Researcher: The target is the archaeal small ribosomal subunit protein eS17: MGKVRPRLVKRAAEQMVEKHPAKFSEEFGNNKKSVSALLEVPSKRVRNMIAGYTTRLVKQDKRKQQ

The starting binder is a nanobody: QVQLQESGGGLVQAGGSLKLSCTASGLTVILNPMGWFRQIARKKREFVASIIVLLDSTNYLDSVKGRFIISRDDAKNTLYLQMNSLKPEDTAVYYCAAIRALSDSTDESDFKYWGQGTQVTVSS

Backbone model:
């Protein structure tokens, strides 16, 4: 429980955006709130890591949609 | 707010099969570690199987390995336990359980959410 592997952070972000696309946007502040609503995390650092990755994923998805 | 509802229990003869289901709300089977535990009459509740989708990890009690298969249906947010080659000693109340937090734990004490259980009875 104490250490969170980077792969776990990445996979959680990917699944959150895939399964709850309406809860995530290009705005990091919104995404921090959405991560906390979906999952308990051990620290603010882990929450921010997940939120940062979700933000990156949304920006990538938006560019692909044109 | 978290709800876990088991189904699929019943009476079956030794050597038979059953498939248990656990429908979840308030959490997701993809994000949250999920497991099956059983309470055999007059014994301590014991771990049966777990799945951590984020880690591609499954774990089984040694005595059920090769006979029981844990799985899930992501679209239905449902966890399964396929029980084959059932023996009378598998008779128990089976519980679905979950950890709502980001975790790689299989310890029973970390599972905070539990269903009401479903009875499985294996006759000889």
């Amino acid at each position: 429980m104490g250490k969170v592997r980077p792969r776990l952070v990445k996979r959680a972000a990917e699944q959150m955006v895939e399964k709850h696309p309406a809860k995530f946007s290009e705005e990091f502040g919104n995404n921090k709130k959405s991560v906390s609503a979906l999952l308990e995390v051990p620290s603010k650092r882990v929450r921010n890591m997940i939120a940062g990755y979700t933000t990156r994923l949304v920006k990538q998805d938006k560019r692909k949609q044109q | 707010q978290v709800q876990l509802q088991e189904s699929g229990g019943g009476l079956v003869q030794a050597g038979g099969s059953l498939k248990l289901s656990c429908t979840a709300s308030g959490l997701t089977v993809i994000l949250n570690p999920m497991g099956w535990f059983r309470q055999i009459a007059r014994k301590k509740r014991e771990f049966v199987a777990s799945i951590i989708v984020l880690l591609d990890s499954t774990n089984y009690l040694d005595s059920v390995k090769g006979r029981f298969i844990i799985s899930r249906d992501d679209a239905k947010n449902t966890l399964y336990l396929q029980m084959n080659s059932l023996k009378p000693e598998d008779t128990a109340v089976y519980y679905c359980a979950a950890i709502r937090a980001l975790s790689d734990s299989t310890d029973e004490s970390d599972f905070k959410y539990w269903g009401q259980g479903t009875q499985v009875t294996v006759s000889s």

Where does it sit?

Modeller: All structures and effects on binding here are computed predictions, not laboratory measurements. Numbering is sequential along each chain, with no antibody scheme.

The nanobody covers a helix and nearby loops. In CDR1, Ile30 and Leu31 lie against target Ala12, Gln15, Met16 and Lys19. In CDR2, Leu54 and Leu55 meet target Leu8, while Asp56 pairs with target Arg11. In CDR3, Leu102 hydrogen-bonds backbone to backbone with target Glu40, and Asp104 pairs with target Arg5.

Researcher: What does the binder candidate p.Leu55Gly/p.Asp104Ser do?

Modeller: Predicted binding is weaker. The substitutions remove the side chains that touched target Leu8 and formed a salt bridge with target Arg5, and the candidate cannot be placed reliably. Either loss could matter.

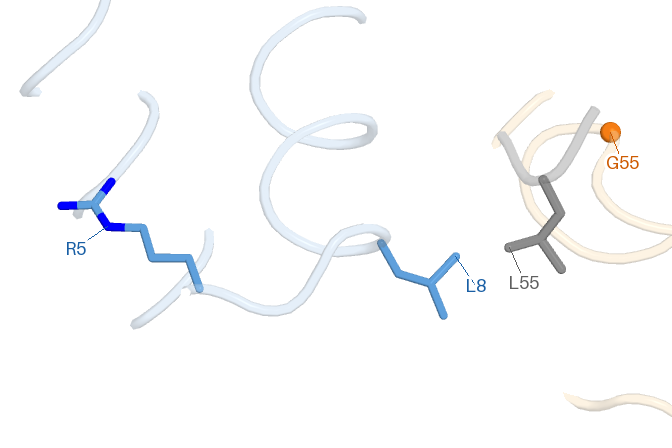
Binder p.Leu55Gly is shown with the old side chain in gray, the new residue in orange, and target Arg5 and Leu8 in blue. Dashes in these pictures mark polar contacts in a single prediction; a bond that most other predictions lack is treated as absent in the text.

Researcher: And p.Ile99Arg, in CDR3?

Modeller: Predicted affinity rises, making this the running best. Neither residue holds a steady target contact, so the effect is probably indirect. Among other shifts, binder Asn32 gains a hydrogen bond to the backbone of target Leu38 and binder Leu31 reaches target Gln15, while binder Ile30 and Leu54 give up some contacts.

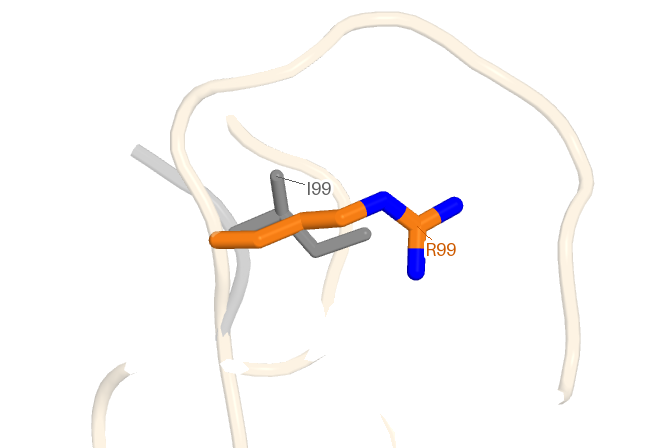
Binder p.Ile99Arg is shown with the old binder laid onto the new pose and no target residue near enough to draw.

Researcher: What about p.Asn32Ser/p.Asp56Ser?

Modeller: The pair is expected to hurt. Binder Ser32 loses the bond to target Leu38. Binder Asp56 had salt bridges with target Arg7 and Arg11, whereas neutral serine only hydrogen-bonds to Arg11. Both losses are plausible causes, and this candidate cannot separate them.

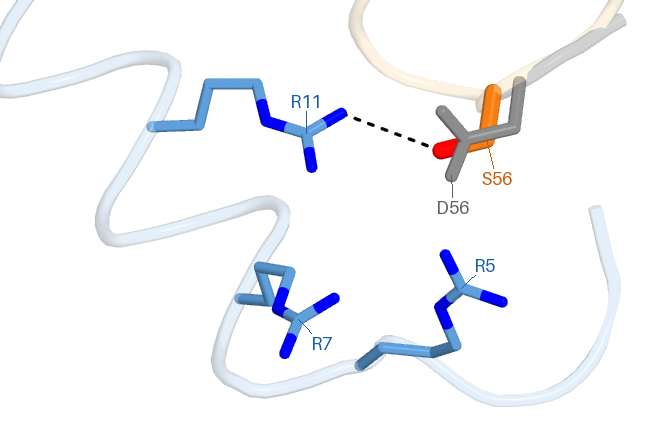
Binder p.Asp56Ser appears with target Arg5, Arg7 and Arg11.

Researcher: How does p.Val53Glu fare in CDR2?

Modeller: It is predicted to stabilize the complex and is carried forward. Valine offered target Arg11 only a backbone hydrogen bond. Glutamate rests against that arginine and forms a salt bridge, so complementary charge likely explains the gain. Binder framework residue Asp74 also pairs with target Lys19.

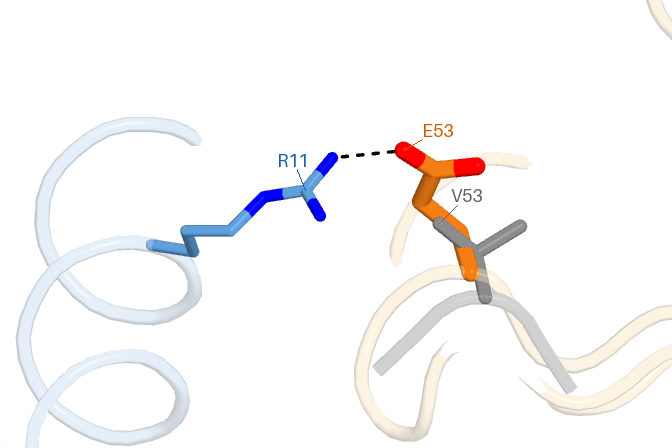
Binder p.Val53Glu appears beside target Arg11.

Researcher: And p.Thr28Asp, in CDR1?

Modeller: Predicted binding is stronger, so it joins the running best. Aspartate keeps threonine's hydrogen bond to target His20 and adds close contact with both that histidine and target Lys19. Its negative charge may suit the nearby lysine, although no salt bridge appears.

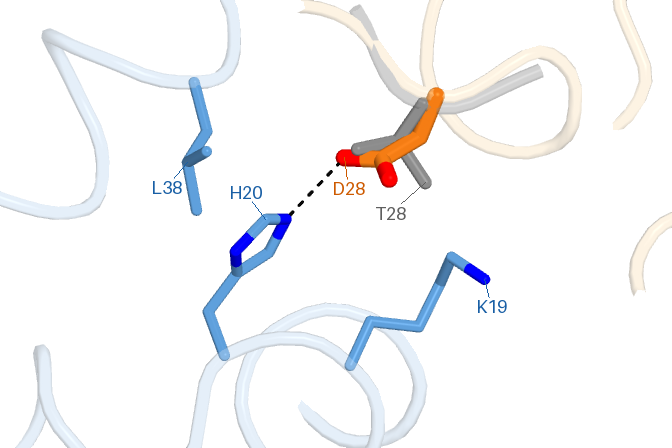
Binder p.Thr28Asp is drawn with target Lys19, His20 and Leu38.

Researcher: What happens with p.Arg100Trp, in CDR3?

Modeller: Predicted affinity falls. Like arginine, tryptophan lies against target Glu40 and bonds to it through the backbone. Elsewhere, binder Asn32 loses target Leu38 and binder Leu54 loses target Leu8. Those losses may outweigh the contacts gained with target Arg7 and Arg11.

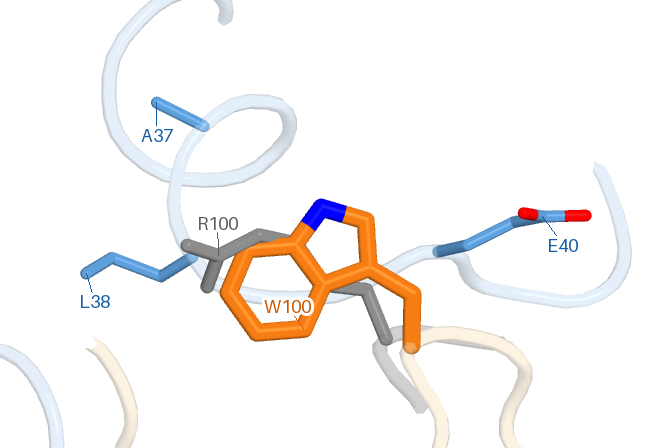
Binder p.Arg100Trp is drawn with target Ala37, Leu38 and Glu40.

Researcher: And p.Asp28Thr/p.Arg100Gly?

Modeller: That is predicted to be severely damaging, and no dependable pose emerges. It undoes the favorable aspartate beside target Lys19 and His20 and removes the arginine side chain near target Glu40. Glycine may also loosen CDR3, but its share is uncertain.

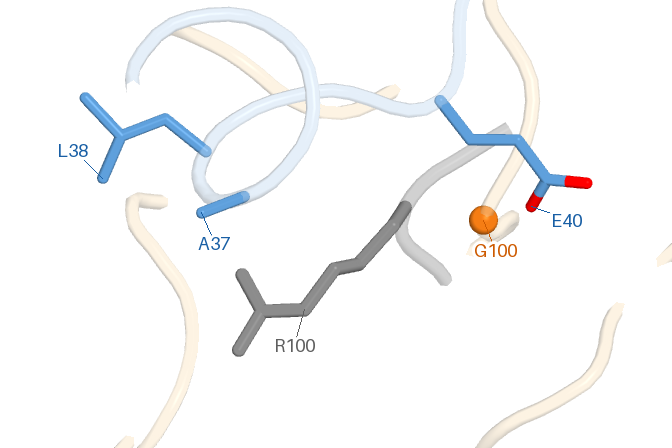
Binder p.Arg100Gly is shown with target Ala37, Leu38 and Glu40.

Researcher: What about p.Arg100Gly/p.Ala101Leu?

Modeller: Predicted binding is weaker. Binder Leu101 spreads over target Glu40, Val41 and Pro42, where alanine only grazed Glu40. However, binder Gly100 loses the backbone bond to target Glu40, and binder Leu31 and Asn32 lose contacts too. The added surface apparently cannot compensate.

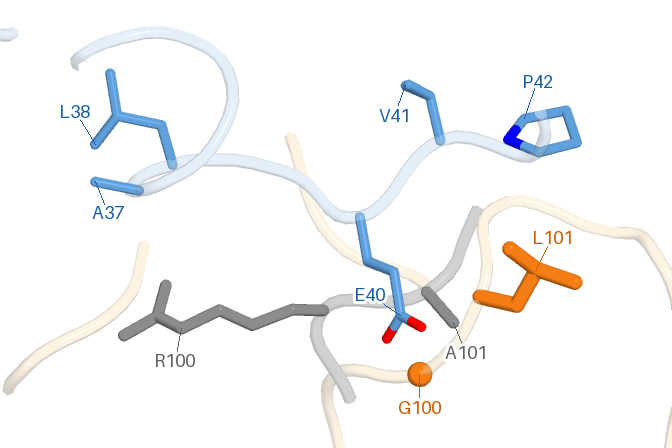
Binder p.Arg100Gly/p.Ala101Leu appears with target Ala37, Leu38, Glu40, Val41 and Pro42.

Researcher: How does p.Asp28Asn compare?

Modeller: It is predicted to destabilize the complex. Asparagine leaves target Lys19 and His20 and settles against target Gln15. It resembles aspartate in size but is neutral, which suggests that charge matters here.

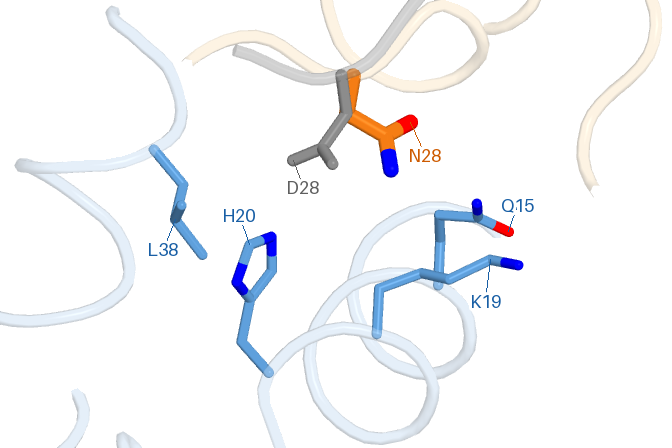
Binder p.Asp28Asn is shown with target Gln15, Lys19, His20 and Leu38.

Researcher: And p.Leu31Ile/p.Asp56Glu?

Modeller: Together they are predicted to be advantageous, and both enter the running best. Binder Ile31 keeps leucine's contacts with target Gln15 and Met16 and adds target Leu39. Binder Glu56 lies along target Arg7 and Arg11 and forms salt bridges with both, where aspartate in the preceding design paired only with Arg11. Different branching, longer reach or both could be responsible.

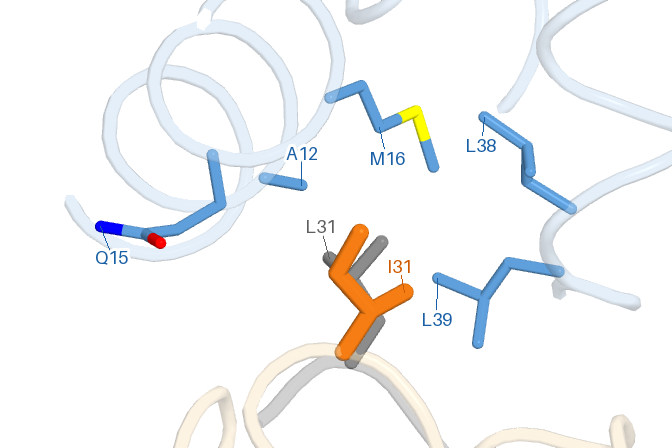
Binder p.Leu31Ile is drawn with target Ala12, Gln15, Met16, Leu38 and Leu39.

Researcher: What does p.Leu54Lys do in CDR2?

Modeller: Predicted affinity falls sharply, and the binder's placement becomes uncertain. Leucine sat against target Arg11 and Ala12. Lysine would probably bring positive charge into a partly nonpolar spot beside that arginine.

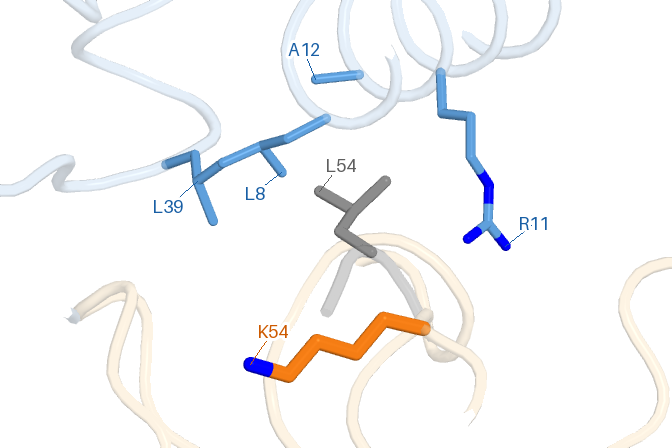
Binder p.Leu54Lys is laid onto the earlier design's pose, with target Leu8, Arg11, Ala12 and Leu39.

Researcher: And p.Leu54Tyr?

Modeller: It is predicted to be tolerated, with no clear gain, so leucine stays. Tyrosine still touches target Arg11 and Ala12, reaches target Leu39 and hydrogen-bonds to target Gln15. Binder Ile30 and Ile31 lose that glutamine and binder Leu102 shifts its contacts, so the changes may cancel.

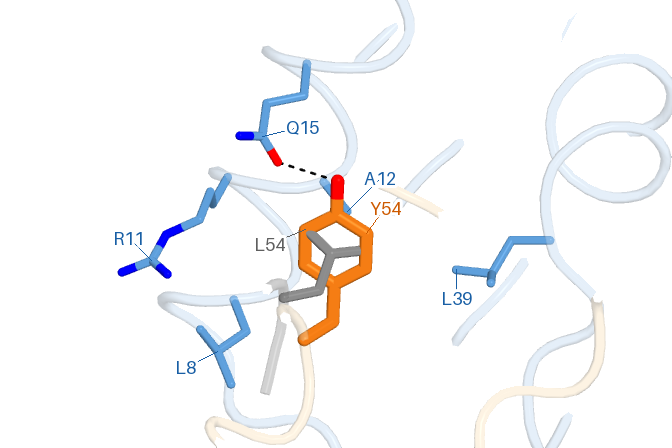
Binder p.Leu54Tyr appears with target Leu8, Arg11, Ala12, Gln15 and Leu39.

Researcher: What about p.Asn32Tyr, in CDR1?

Modeller: Predicted binding is far weaker. Tyrosine hydrogen-bonds to the backbone of target Leu38, as asparagine did, so the contacts do not explain the drop.

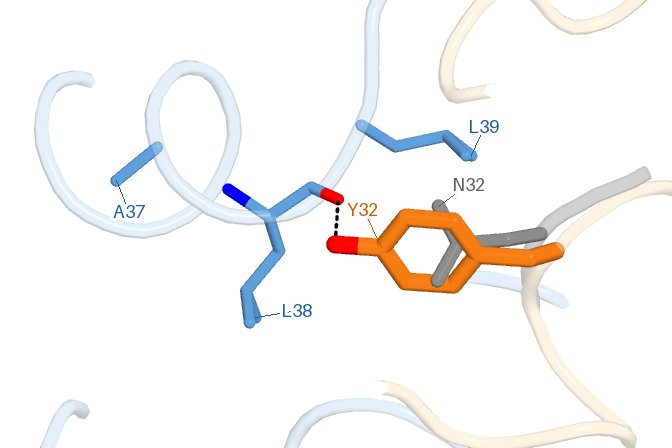
Binder p.Asn32Tyr is shown with target Ala37, Leu38 and Leu39.

Researcher: And p.Ile30Asn, in the same loop?

Modeller: Predicted affinity is essentially unchanged, and isoleucine stays. Nonpolar contact with target Gln15 gives way to a hydrogen bond, and either seems to serve.

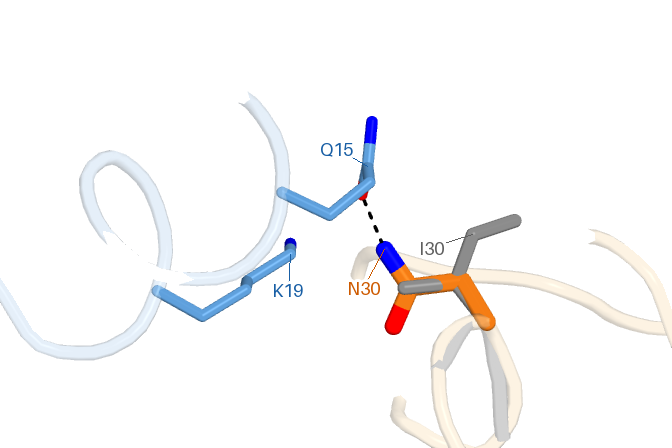
Binder p.Ile30Asn is drawn with target Gln15 and Lys19.

Researcher: How does p.Asn32Trp fare?

Modeller: It is expected to hurt. The bond to target Leu38 persists and binder Arg100 gains contact with target Leu39, so the cause is unclear. Compact asparagine may fit best, but size alone is insufficient, because the larger tryptophan costs less than tyrosine.

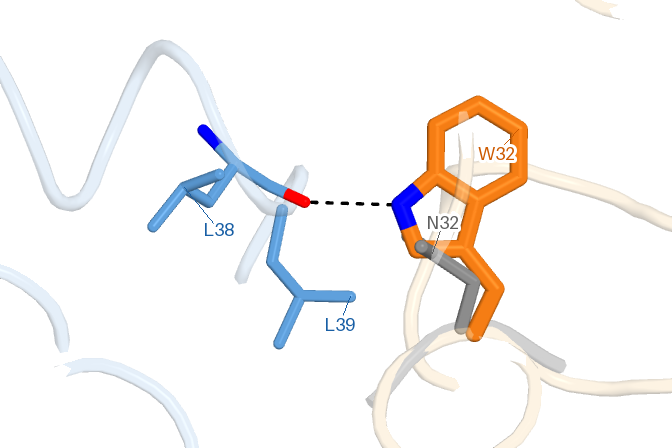
Binder p.Asn32Trp appears with target Leu38 and Leu39.

Researcher: What about p.Glu53Asp?

Modeller: Predicted binding holds about level, and the running best keeps glutamate. Both acids make a backbone hydrogen bond and a salt bridge with target Arg11, suggesting that charge matters more than length here.

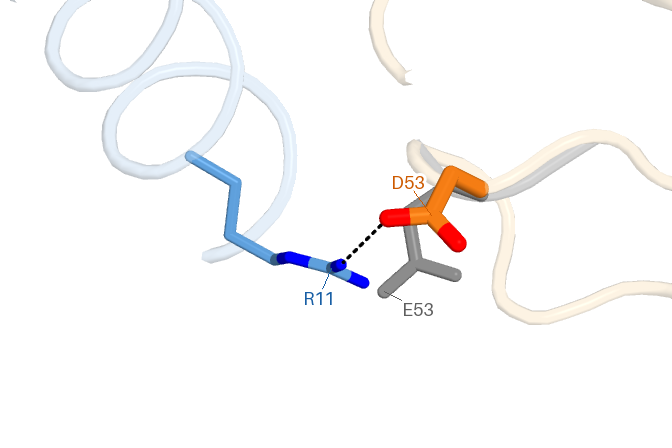
Binder p.Glu53Asp is shown beside target Arg11.

Researcher: And p.Pro33Leu/p.Glu56Arg?

Modeller: The pair is predicted to destabilize the complex greatly. Binder Arg56 gives up the salt bridges to target Arg7 and Arg11 and puts positive charge near the latter. In CDR1, Leu33 loses proline's faint contact with target Leu39. Repulsion is a likely cause, though replacing the rigid proline could contribute.

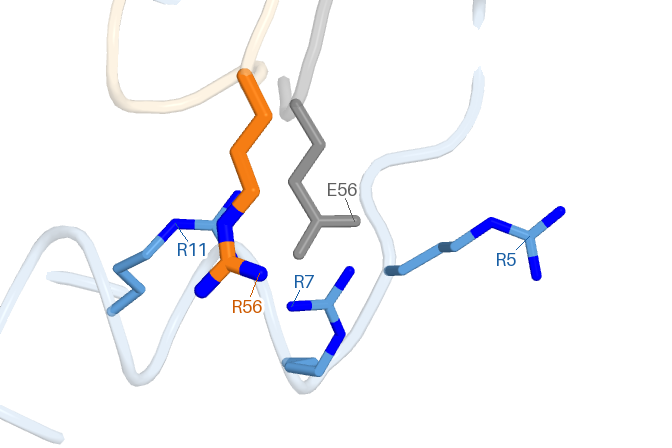
Binder p.Glu56Arg is drawn with target Arg5, Arg7 and Arg11.

Researcher: Which design comes out best overall?

Modeller: The one carrying p.Thr28Asp/p.Leu31Ile/p.Val53Glu/p.Asp56Glu/p.Ile99Arg. Its predicted binding is far stronger than the starting design's, and its interface is modelled with confidence.

Its sequence is: QVQLQESGGGLVQAGGSLKLSCTASGLDVIINPMGWFRQIARKKREFVASIIELLESTNYLDSVKGRFIISRDDAKNTLYLQMNSLKPEDTAVYYCAARRALSDSTDESDFKYWGQGTQVTVSS

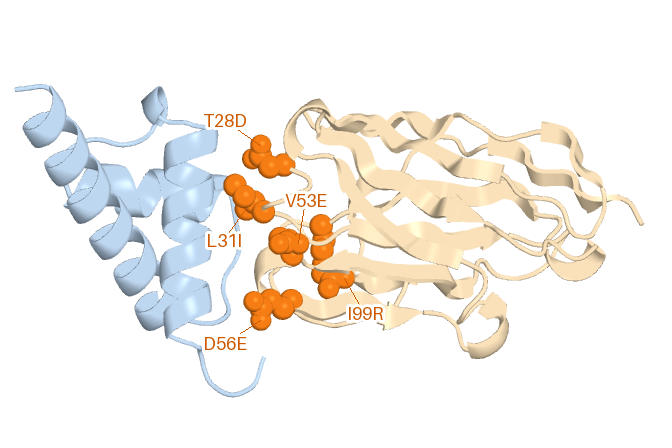
The whole final complex shows the target in pale blue and the binder in pale orange, with side chains that differ from the start as orange spheres.

Researcher: So what does this target want from a binder?

Modeller: The predictions favor acidic side chains along its basic helix. Binder position 53 takes either acid opposite target Arg11, binder Glu56 spans target Arg7 and Arg11, and binder Asp28 and Asp74 meet target His20 and Lys19, respectively.

They also favor nonpolar contact alongside those charges: binder Ile31 on target Met16 and Leu39, leucine or tyrosine at binder position 54 on target Ala12, and binder Leu55 and Leu102 on target Leu8. Binder Asn32, Arg100 and Leu102 hold the target backbone from Ala37 to Glu40, while binder Arg99 seems to help indirectly. Binder position 30 accepts isoleucine or asparagine.

In the binder, the predictions argue against positive charge near target Arg11, a neutral replacement for Asp28, large aromatics at position 32, and tryptophan or probably glycine at position 100.